The target is a bacterial 6-carboxy-5,6,7,8-tetrahydropterin synthase.

Target sequence: MKRLYTISTEVHFSASHSLRGYDGGCARVHGHNWVLRVYYEFTSLDSSGLTIDYGLLKEMVEKVIMPVFDHRHINDIEPFDRINPTSENIAAEIFRMCKENISFPNGELMVVELWETPTDMVRYSEEEE

Starting nanobody binder, numbered sequentially along the chain: QLQLVESGGGLVQAGGSMRLSCAASGSVDGYVMGWHRQAPGKQRELVAAIQDGFTFYDDSVKGRFTISRDNTKNTVYLQMNSLKVEDTAVYYCARYDYSGGQYTKYWGQGTQVTVSS

Predicted complex (target, then binder):
Amino acid sequence: MKRLYTISTEVHFSASHSLRGYDGGCARVHGHNWVLRVYYEFTSLDSSGLTIDYGLLKEMVEKVIMPVFDHRHINDIEPFDRINPTSENIAAEIFRMCKENISFPNGELMVVELWETPTDMVRYSEEEE
Amino acid sequence: QLQLVESGGGLVQAGGSMRLSCAASGSVDGYVMGWHRQAPGKQRELVAAIQDGFTFYDDSVKGRFTISRDNTKNTVYLQMNSLKVEDTAVYYCARYDYSGGQYTKYWGQGTQVTVSS
Repeated sequence: MKRLYTISTEVHFSASHSLRGYDGGCARVHGHNWVLRVYYEFTSLDSSGLTIDYGLLKEMVEKVIMPVFDHRHINDIEPFDRINPTSENIAAEIFRMCKENISFPNGELMVVELWETPTDMVRYSEEEE
Repeated sequence: QLQLVESGGGLVQAGGSMRLSCAASGSVDGYVMGWHRQAPGKQRELVAAIQDGFTFYDDSVKGRFTISRDNTKNTVYLQMNSLKVEDTAVYYCARYDYSGGQYTKYWGQGTQVTVSS
């Protein structure tokens, strides 16, 4: 039997955005308290029975995300100076950033979930073709 | 109460090497240990961490810095090679802890590393 462990942590940031080429409320600059949740899948445990310490994982994710997004206007952040900063595009970029900057020999980033509001979220994942 | 004491800092020329040590008054085995740094005018940032056999490095130091530990001496090390002026900071040792349902860190007093050009 092969055991898989999926763990998650949450990071919160406050940022504003606006959507180009739109009419109505989304075209105006507005802010959200974004909630990011990341899911990592591990295939083994360490000698203490842990995948990765939750506090360490959170700090690693915060180090990647907070300097870029927190208290920022997302339209000013590459690539959102060219690409509309929809929740979908932001989630995909966060996935790329975490995958490039956080690596585990026995674990892999599977999913990011990004809440624009407490009830509205996008779930992003990638599959090899 | 756990005490962490950093040593080994000082002045070094760019391109040089330095080894920091962190002596703990309690166990380091079974805990996540980390090195953080605070450059002038910057917030304290994670540089490297070790959990059992897993190591993490900030992109700015990958390939140049190595974290290690000696569980029998309750000591954590940071080997710093190919030092740059940008590595100038106060370096802090930390032990990650979970107590009372909360994640926290014990911090050392820090050791100054100054890299001159």

All structures and outcomes described here are computed predictions rather than measurements.

## Variant 1

Following the change of binder aspartate 52 to serine in CDR2, predicted affinity decreases relative to the starting design, which serves as the template. Serine removes a like-charge pairing with target Asp46, but trades two hydrogen bonds with target Ser47 for one with Ser48. The Ser47 bonds apparently outweigh the repulsion.

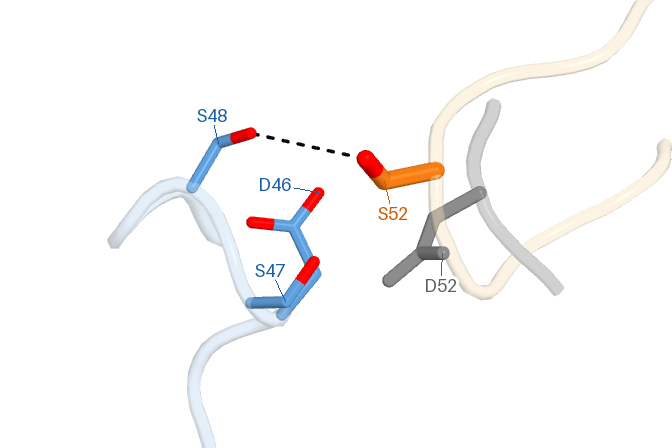
Aspartate 52 to serine, with the old side chain gray, the new one orange, and target Asp46, Ser47 and Ser48 blue. Only one of the repeated predictions is pictured each time, with dashes for its possible hydrogen bonds; a bond that most other predictions lack is treated as absent in the text.

## Variant 2

With binder tyrosine 96 changed to glutamine in CDR3, modelled affinity appears lower than the template's. Glutamine hydrogen-bonds to target Asp53, but gives up packing against Leu56 and Glu59 and a hydrogen bond to the latter. This helical surface may prefer a ring.

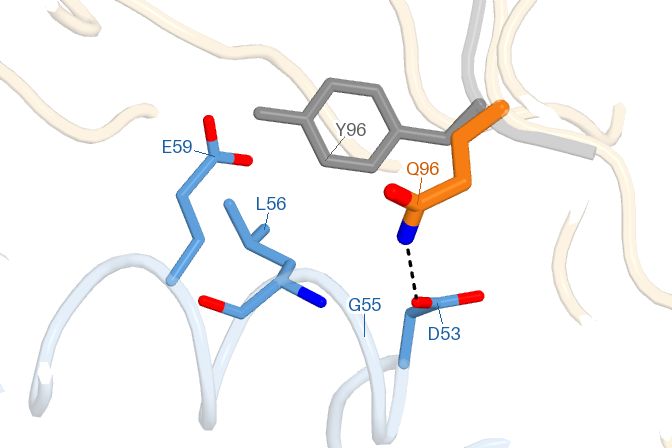
Tyrosine 96 to glutamine, with target Asp53, Leu56 and Glu59.

## Variant 3

After changing binder glutamine 51 to tyrosine in CDR2, predicted affinity is far lower. Glutamine hydrogen-bonds to target Asp46 and the Asp53 backbone while resting against Ile52. The variant cannot be placed reliably, perhaps because a rigid ring cannot reproduce this polar fit.

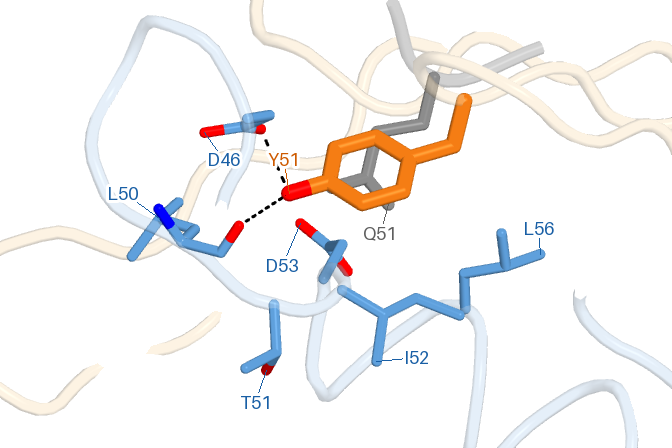
Glutamine 51 to tyrosine, with target Asp46, Ile52 and Asp53.

## Variant 4

The change of binder tyrosine 96 to phenylalanine can be regarded as a predicted upgrade to binding, and this variant becomes the template. The hydrogen bond to target Glu59 disappears, and the ring lies against Gly55 and Leu56. Nonpolar packing seems more valuable here than the hydroxyl.

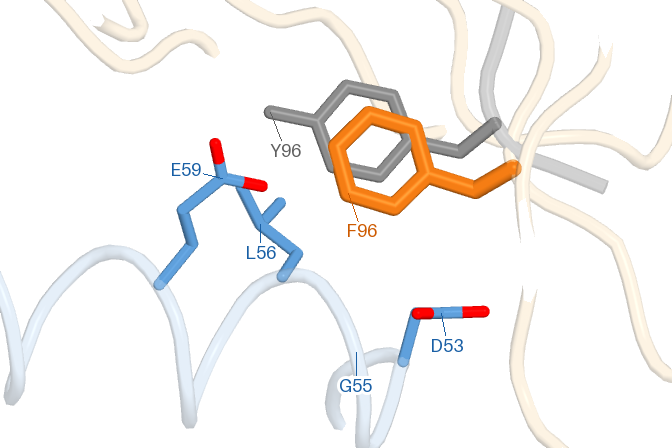
Tyrosine 96 to phenylalanine, with target Gly55, Leu56 and Glu59.

## Variant 5

Following the change of binder glutamine 51 to tyrosine, now in the Phe96 template, computed affinity decreases sharply. Again the amide that bonds to target Asp46 and the Asp53 backbone is removed, and no dependable binding geometry emerges.

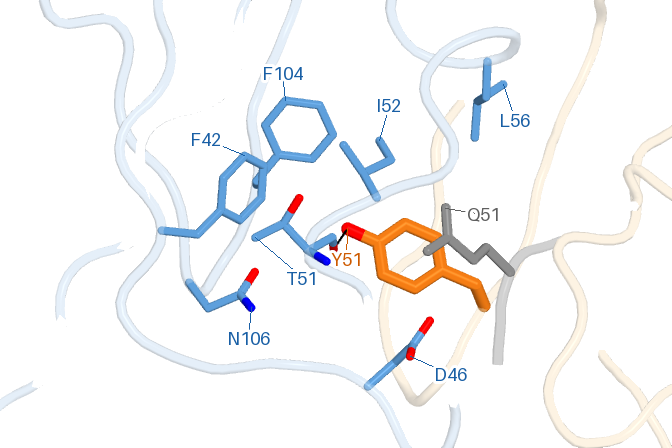
Glutamine 51 to tyrosine, with target Asp46, Thr51 and Ile52.

## Variant 6

The variant changing binder phenylalanine 96 to methionine has lower predicted affinity than the template. Packing against target Gly55 and Leu56 gives way to glancing contact with Leu56 and Glu59. Hydrophobicity alone seems insufficient, as a flexible chain probably covers this helix less well than a flat ring.

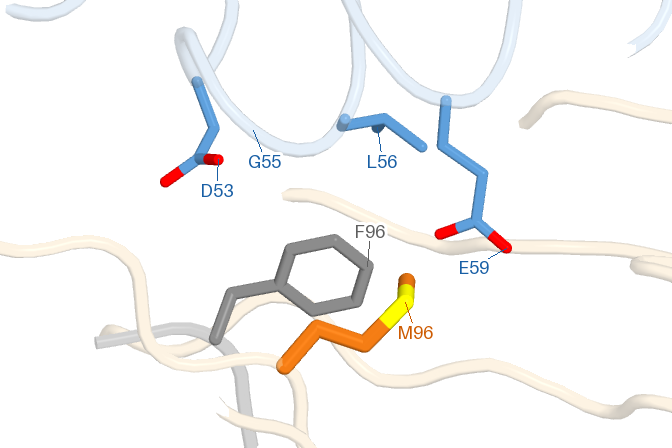
Phenylalanine 96 to methionine, with target Gly55, Leu56 and Glu59.

## Variant 7

After changing binder phenylalanine 54 to tyrosine in CDR2 and phenylalanine 96 to arginine, expected affinity is far lower. Residue 54 leaves the target's hydrophobic patch of Ile52, Leu56, Met60, Phe104 and Pro105 for Asp46, and binder Phe56 takes over part of that patch. Arg96 forms a salt bridge with target Glu59 but loses Leu56. The rearranged packing may explain the decline, although neither change is isolated.

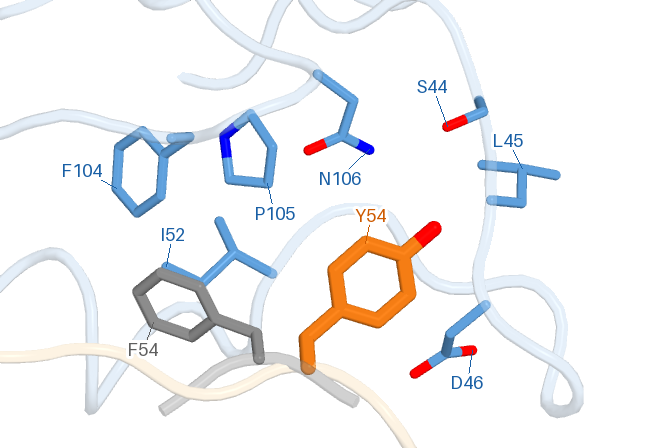
Phenylalanine 54 to tyrosine, with target Asp46, Ile52, Phe104 and Pro105.

## Variant 8

Changing binder phenylalanine 56 to tyrosine in CDR2 and aspartate 97 to glycine in CDR3 amounts to a predicted upgrade, and both enter the template. Tyr56 retains contact with target Met60 but not Lys63. Gly97 grazes target Asp53, whereas the aspartate had no steady contact, and binder Tyr103 gains hydrogen bonds to target Asp53 and the Gly55 backbone. Removing a negative charge near Asp53 may let CDR3 settle, but the two contributions cannot be separated.

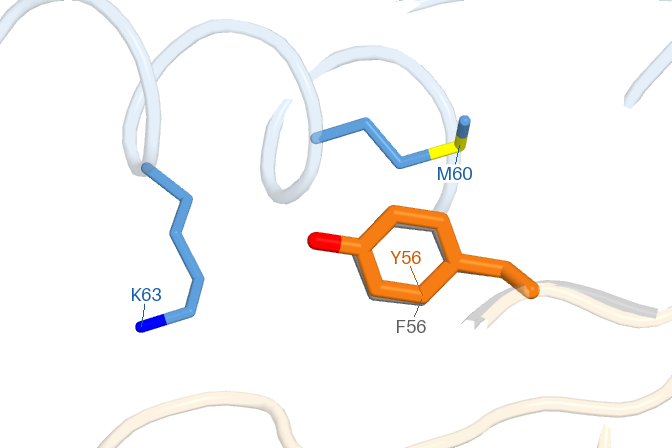
Phenylalanine 56 to tyrosine, with target Met60 and Lys63.

## Variant 9

Following the changes of binder valine 32 to lysine in CDR1 and phenylalanine 96 to valine, modelled affinity falls far below the template's. Both original residues press against target Leu56, and the variant yields no trustworthy complex. A long charged chain beside that leucine, loss of the ring, or both could be responsible.

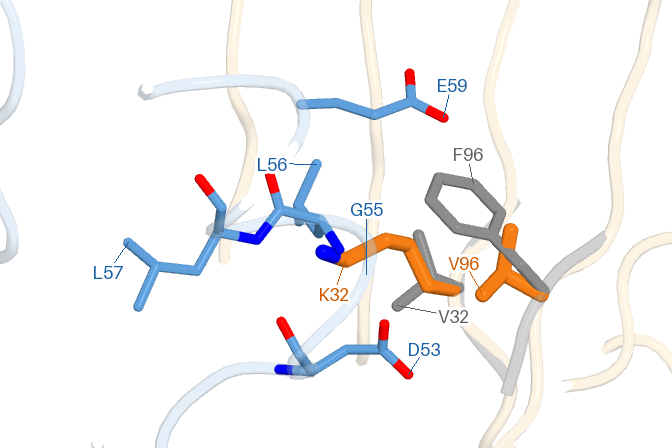
Valine 32 to lysine and phenylalanine 96 to valine, overlaid on the earlier pose, with target Asp53, Leu56 and Glu59.

## Variant 10

With binder valine 32 changed to arginine, predicted affinity appears far lower than the template's. Valine sits against target Asp53 and Leu56. Arginine could in principle pair with that aspartate, yet the binder's placement becomes uncertain, suggesting too little room for it.

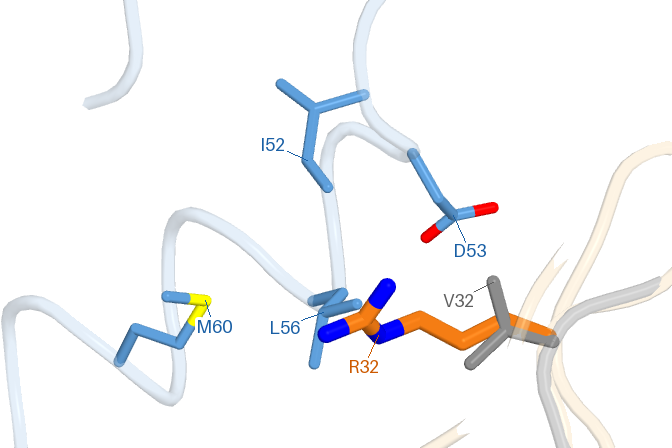
Valine 32 to arginine, overlaid on the earlier pose, with target Asp53 and Leu56.

## Variant 11

After changing binder phenylalanine 54 to methionine and phenylalanine 96 to aspartate, computed affinity is far lower, with no reliable docking. Two rings that contact target Leu56 are removed together, and the new carboxylate would lie near target Glu59. Lost packing and repulsion are both plausible causes.

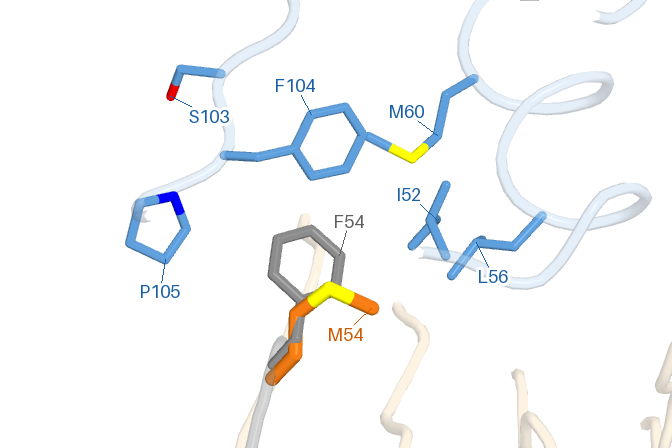
Phenylalanine 54 to methionine, overlaid on the earlier pose, with target Ile52, Leu56, Phe104 and Pro105.

## Variant 12

The change of binder glycine 30 to serine in CDR1 can be considered roughly neutral for predicted binding, and the template keeps glycine. Either residue only brushes target Ser48, consistent with a peripheral position.

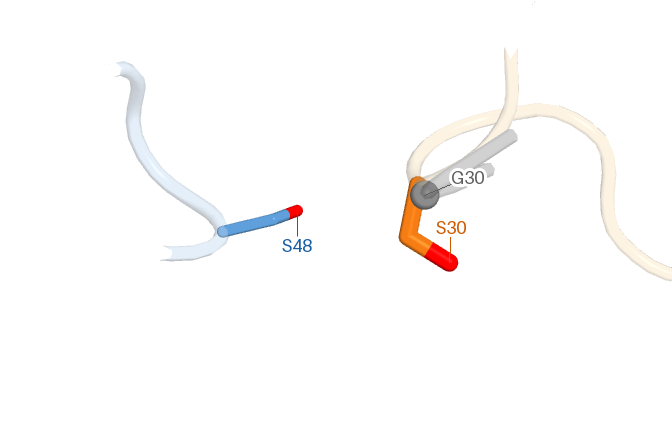
Glycine 30 to serine, with target Ser48.

## Variant 13

Following the change of binder glycine 97 to lysine, predicted affinity decreases greatly relative to the template. Despite its opposite charge, lysine only skims target Asp53. Binder Tyr103 loses its hydrogen bond and packing with that aspartate, and binder Phe54 loses target Leu56. Glycine's small size or backbone freedom may help position the loop.

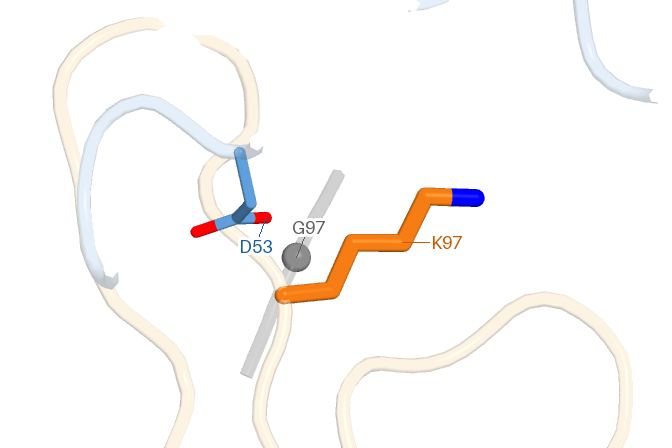
Glycine 97 to lysine, with target Asp53.

## Variant 14

The variant changing binder valine 32 to alanine and phenylalanine 54 to tyrosine has higher modelled affinity and becomes the template. Both positions release target Leu56, but Ala32 keeps target Asp53, which binder Phe96 now also reaches. Tyr54 stays against target Ile52, Phe104 and Pro105 and adds a hydrogen bond to the Ser103 backbone. The same tyrosine leaves this patch in variant 7, so its effect probably depends on the accompanying residues.

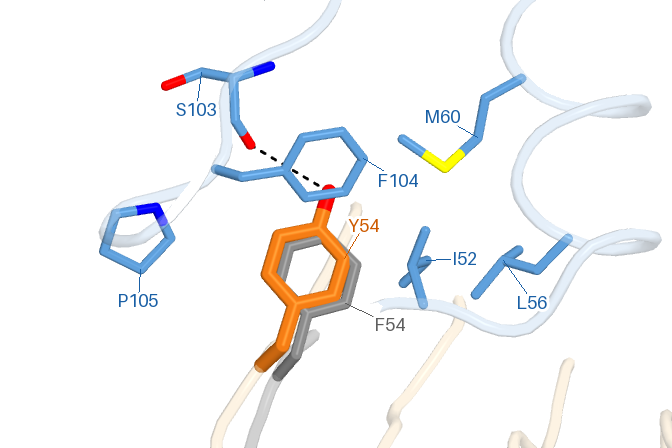
Phenylalanine 54 to tyrosine, with target Ile52, Ser103, Phe104 and Pro105.

## Variant 15

After changing binder aspartate 52 to leucine, expected affinity is far lower. Leucine still touches target Asp46, but both hydrogen bonds to Ser47 vanish. Binder Tyr54 and Tyr103 also lose their bonds to the target backbone. As in variant 1, holding Ser47 seems to matter more than relieving repulsion.

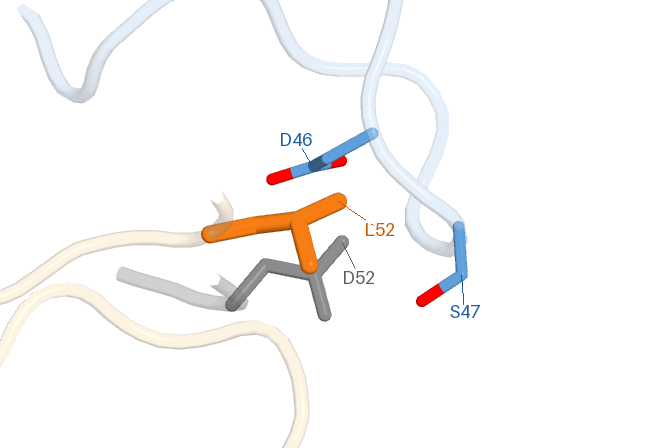
Aspartate 52 to leucine, with target Asp46 and Ser47.

## Variant 16

Changing binder tyrosine 54 to phenylalanine and tyrosine 56 to phenylalanine represents a predicted downgrade to binding. Residue 54 gains target Met60 but loses Pro105 and the Ser103 hydrogen bond, while residue 56 contacts Met60 either way. Binder Gln51, Asp52 and Tyr103 each lose a hydrogen bond too. The contacts point toward the hydroxyl at 54, although the paired changes cannot establish this.

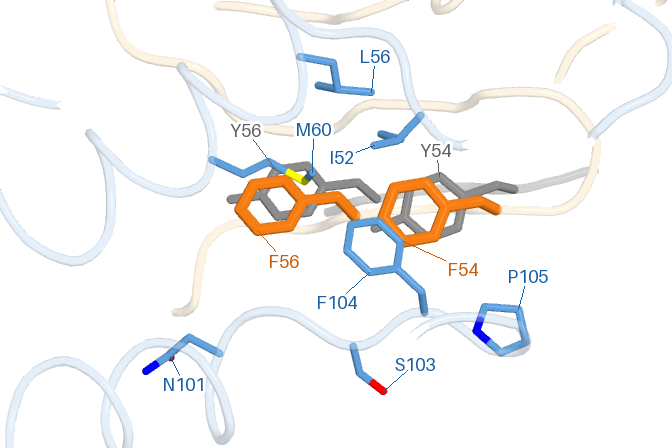
Tyrosine 54 to phenylalanine and tyrosine 56 to phenylalanine, with target Met60, Ser103, Phe104 and Pro105.

## Variant 17

Following the change of binder tyrosine 56 to arginine, computed affinity drops steeply from the template's, and the complex is no longer modelled with confidence. The ring rests on target Met60, whose nonpolar side chain is probably a poor partner for a charged group.

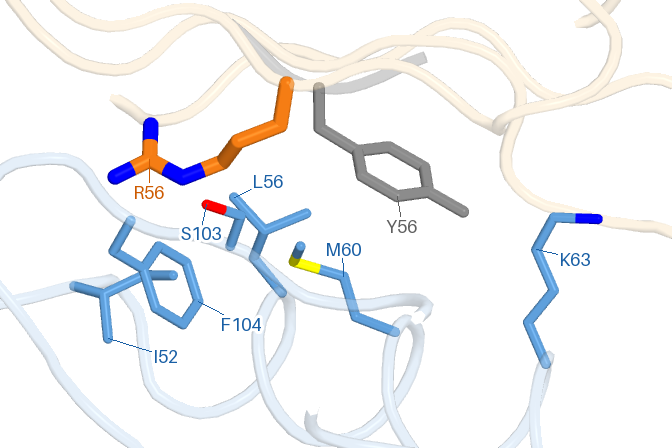
Tyrosine 56 to arginine, overlaid on the earlier pose, with target Met60 and Lys63.

## Variant 18

With binder glycine 30 changed to leucine and CDR3 tyrosine 103 to valine, predicted affinity appears lower than the template's. Leu30 makes only marginal contact with target Ser48. Val103 meets target Gly55 and Lys58 but lacks tyrosine's hydrogen bonds to Asp53 and the Gly55 backbone. That loss is the likelier cause, though it is not tested alone.

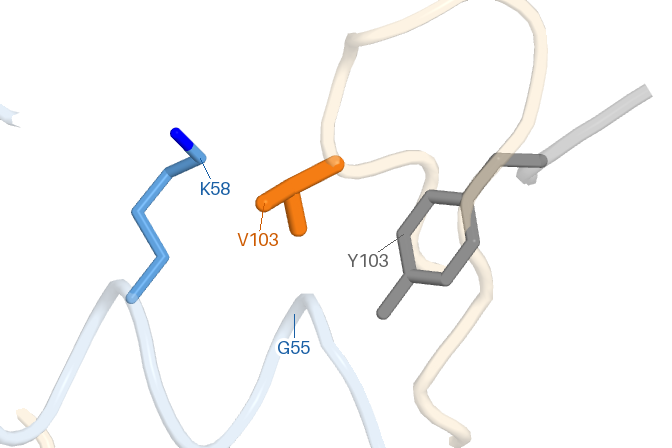
Tyrosine 103 to valine, with the old binder overlaid on the new pose beside target Gly55 and Lys58.

## Final design and target preferences

The best design overall is variant 14: QLQLVESGGGLVQAGGSMRLSCAASGSVDGYAMGWHRQAPGKQRELVAAIQDGYTYYDDSVKGRFTISRDNTKNTVYLQMNSLKVEDTAVYYCARFGYSGGQYTKYWGQGTQVTVSS

It carries valine 32 to alanine, phenylalanine 54 to tyrosine, phenylalanine 56 to tyrosine, tyrosine 96 to phenylalanine and aspartate 97 to glycine. Its interface is modelled confidently, and its predicted binding is far better than the starting design's.

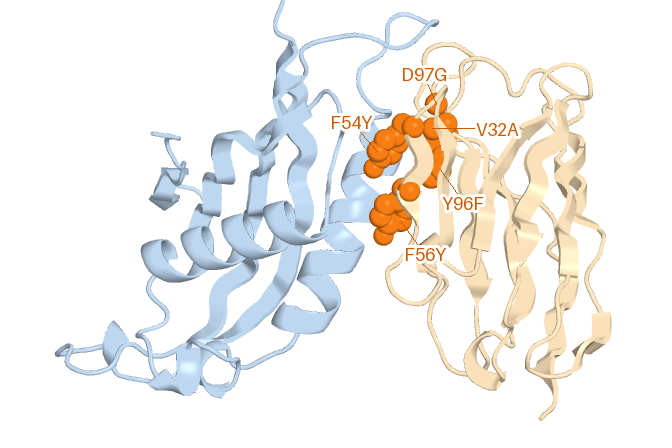
The final complex, with the target pale blue, the binder pale orange and side chains differing from the start as orange spheres.

The predictions favor aromatic binder residues over the target's nonpolar surface: tyrosine at 54 against Ile52, Phe104 and Pro105, a ring at 56 against Met60, and phenylalanine at 96 against Gly55 and Leu56. They also favor binder Gln51, Asp52 and Tyr103, which hydrogen-bond along the target from Asp46 to Gly55, with small residues at binder positions 32 and 97. Binder Glu45 and Asp58 pair with target Lys63, and binder His36 and Lys105 with target Glu59, although these positions are untested.

The models disfavor replacing the rings with charged or aliphatic side chains, putting a bulky ring at binder position 51, and giving up the bonds to target Ser47 to relieve a like-charge contact. They also disfavor long basic residues at binder positions 32 and 97, despite the nearby negative charge of target Asp53.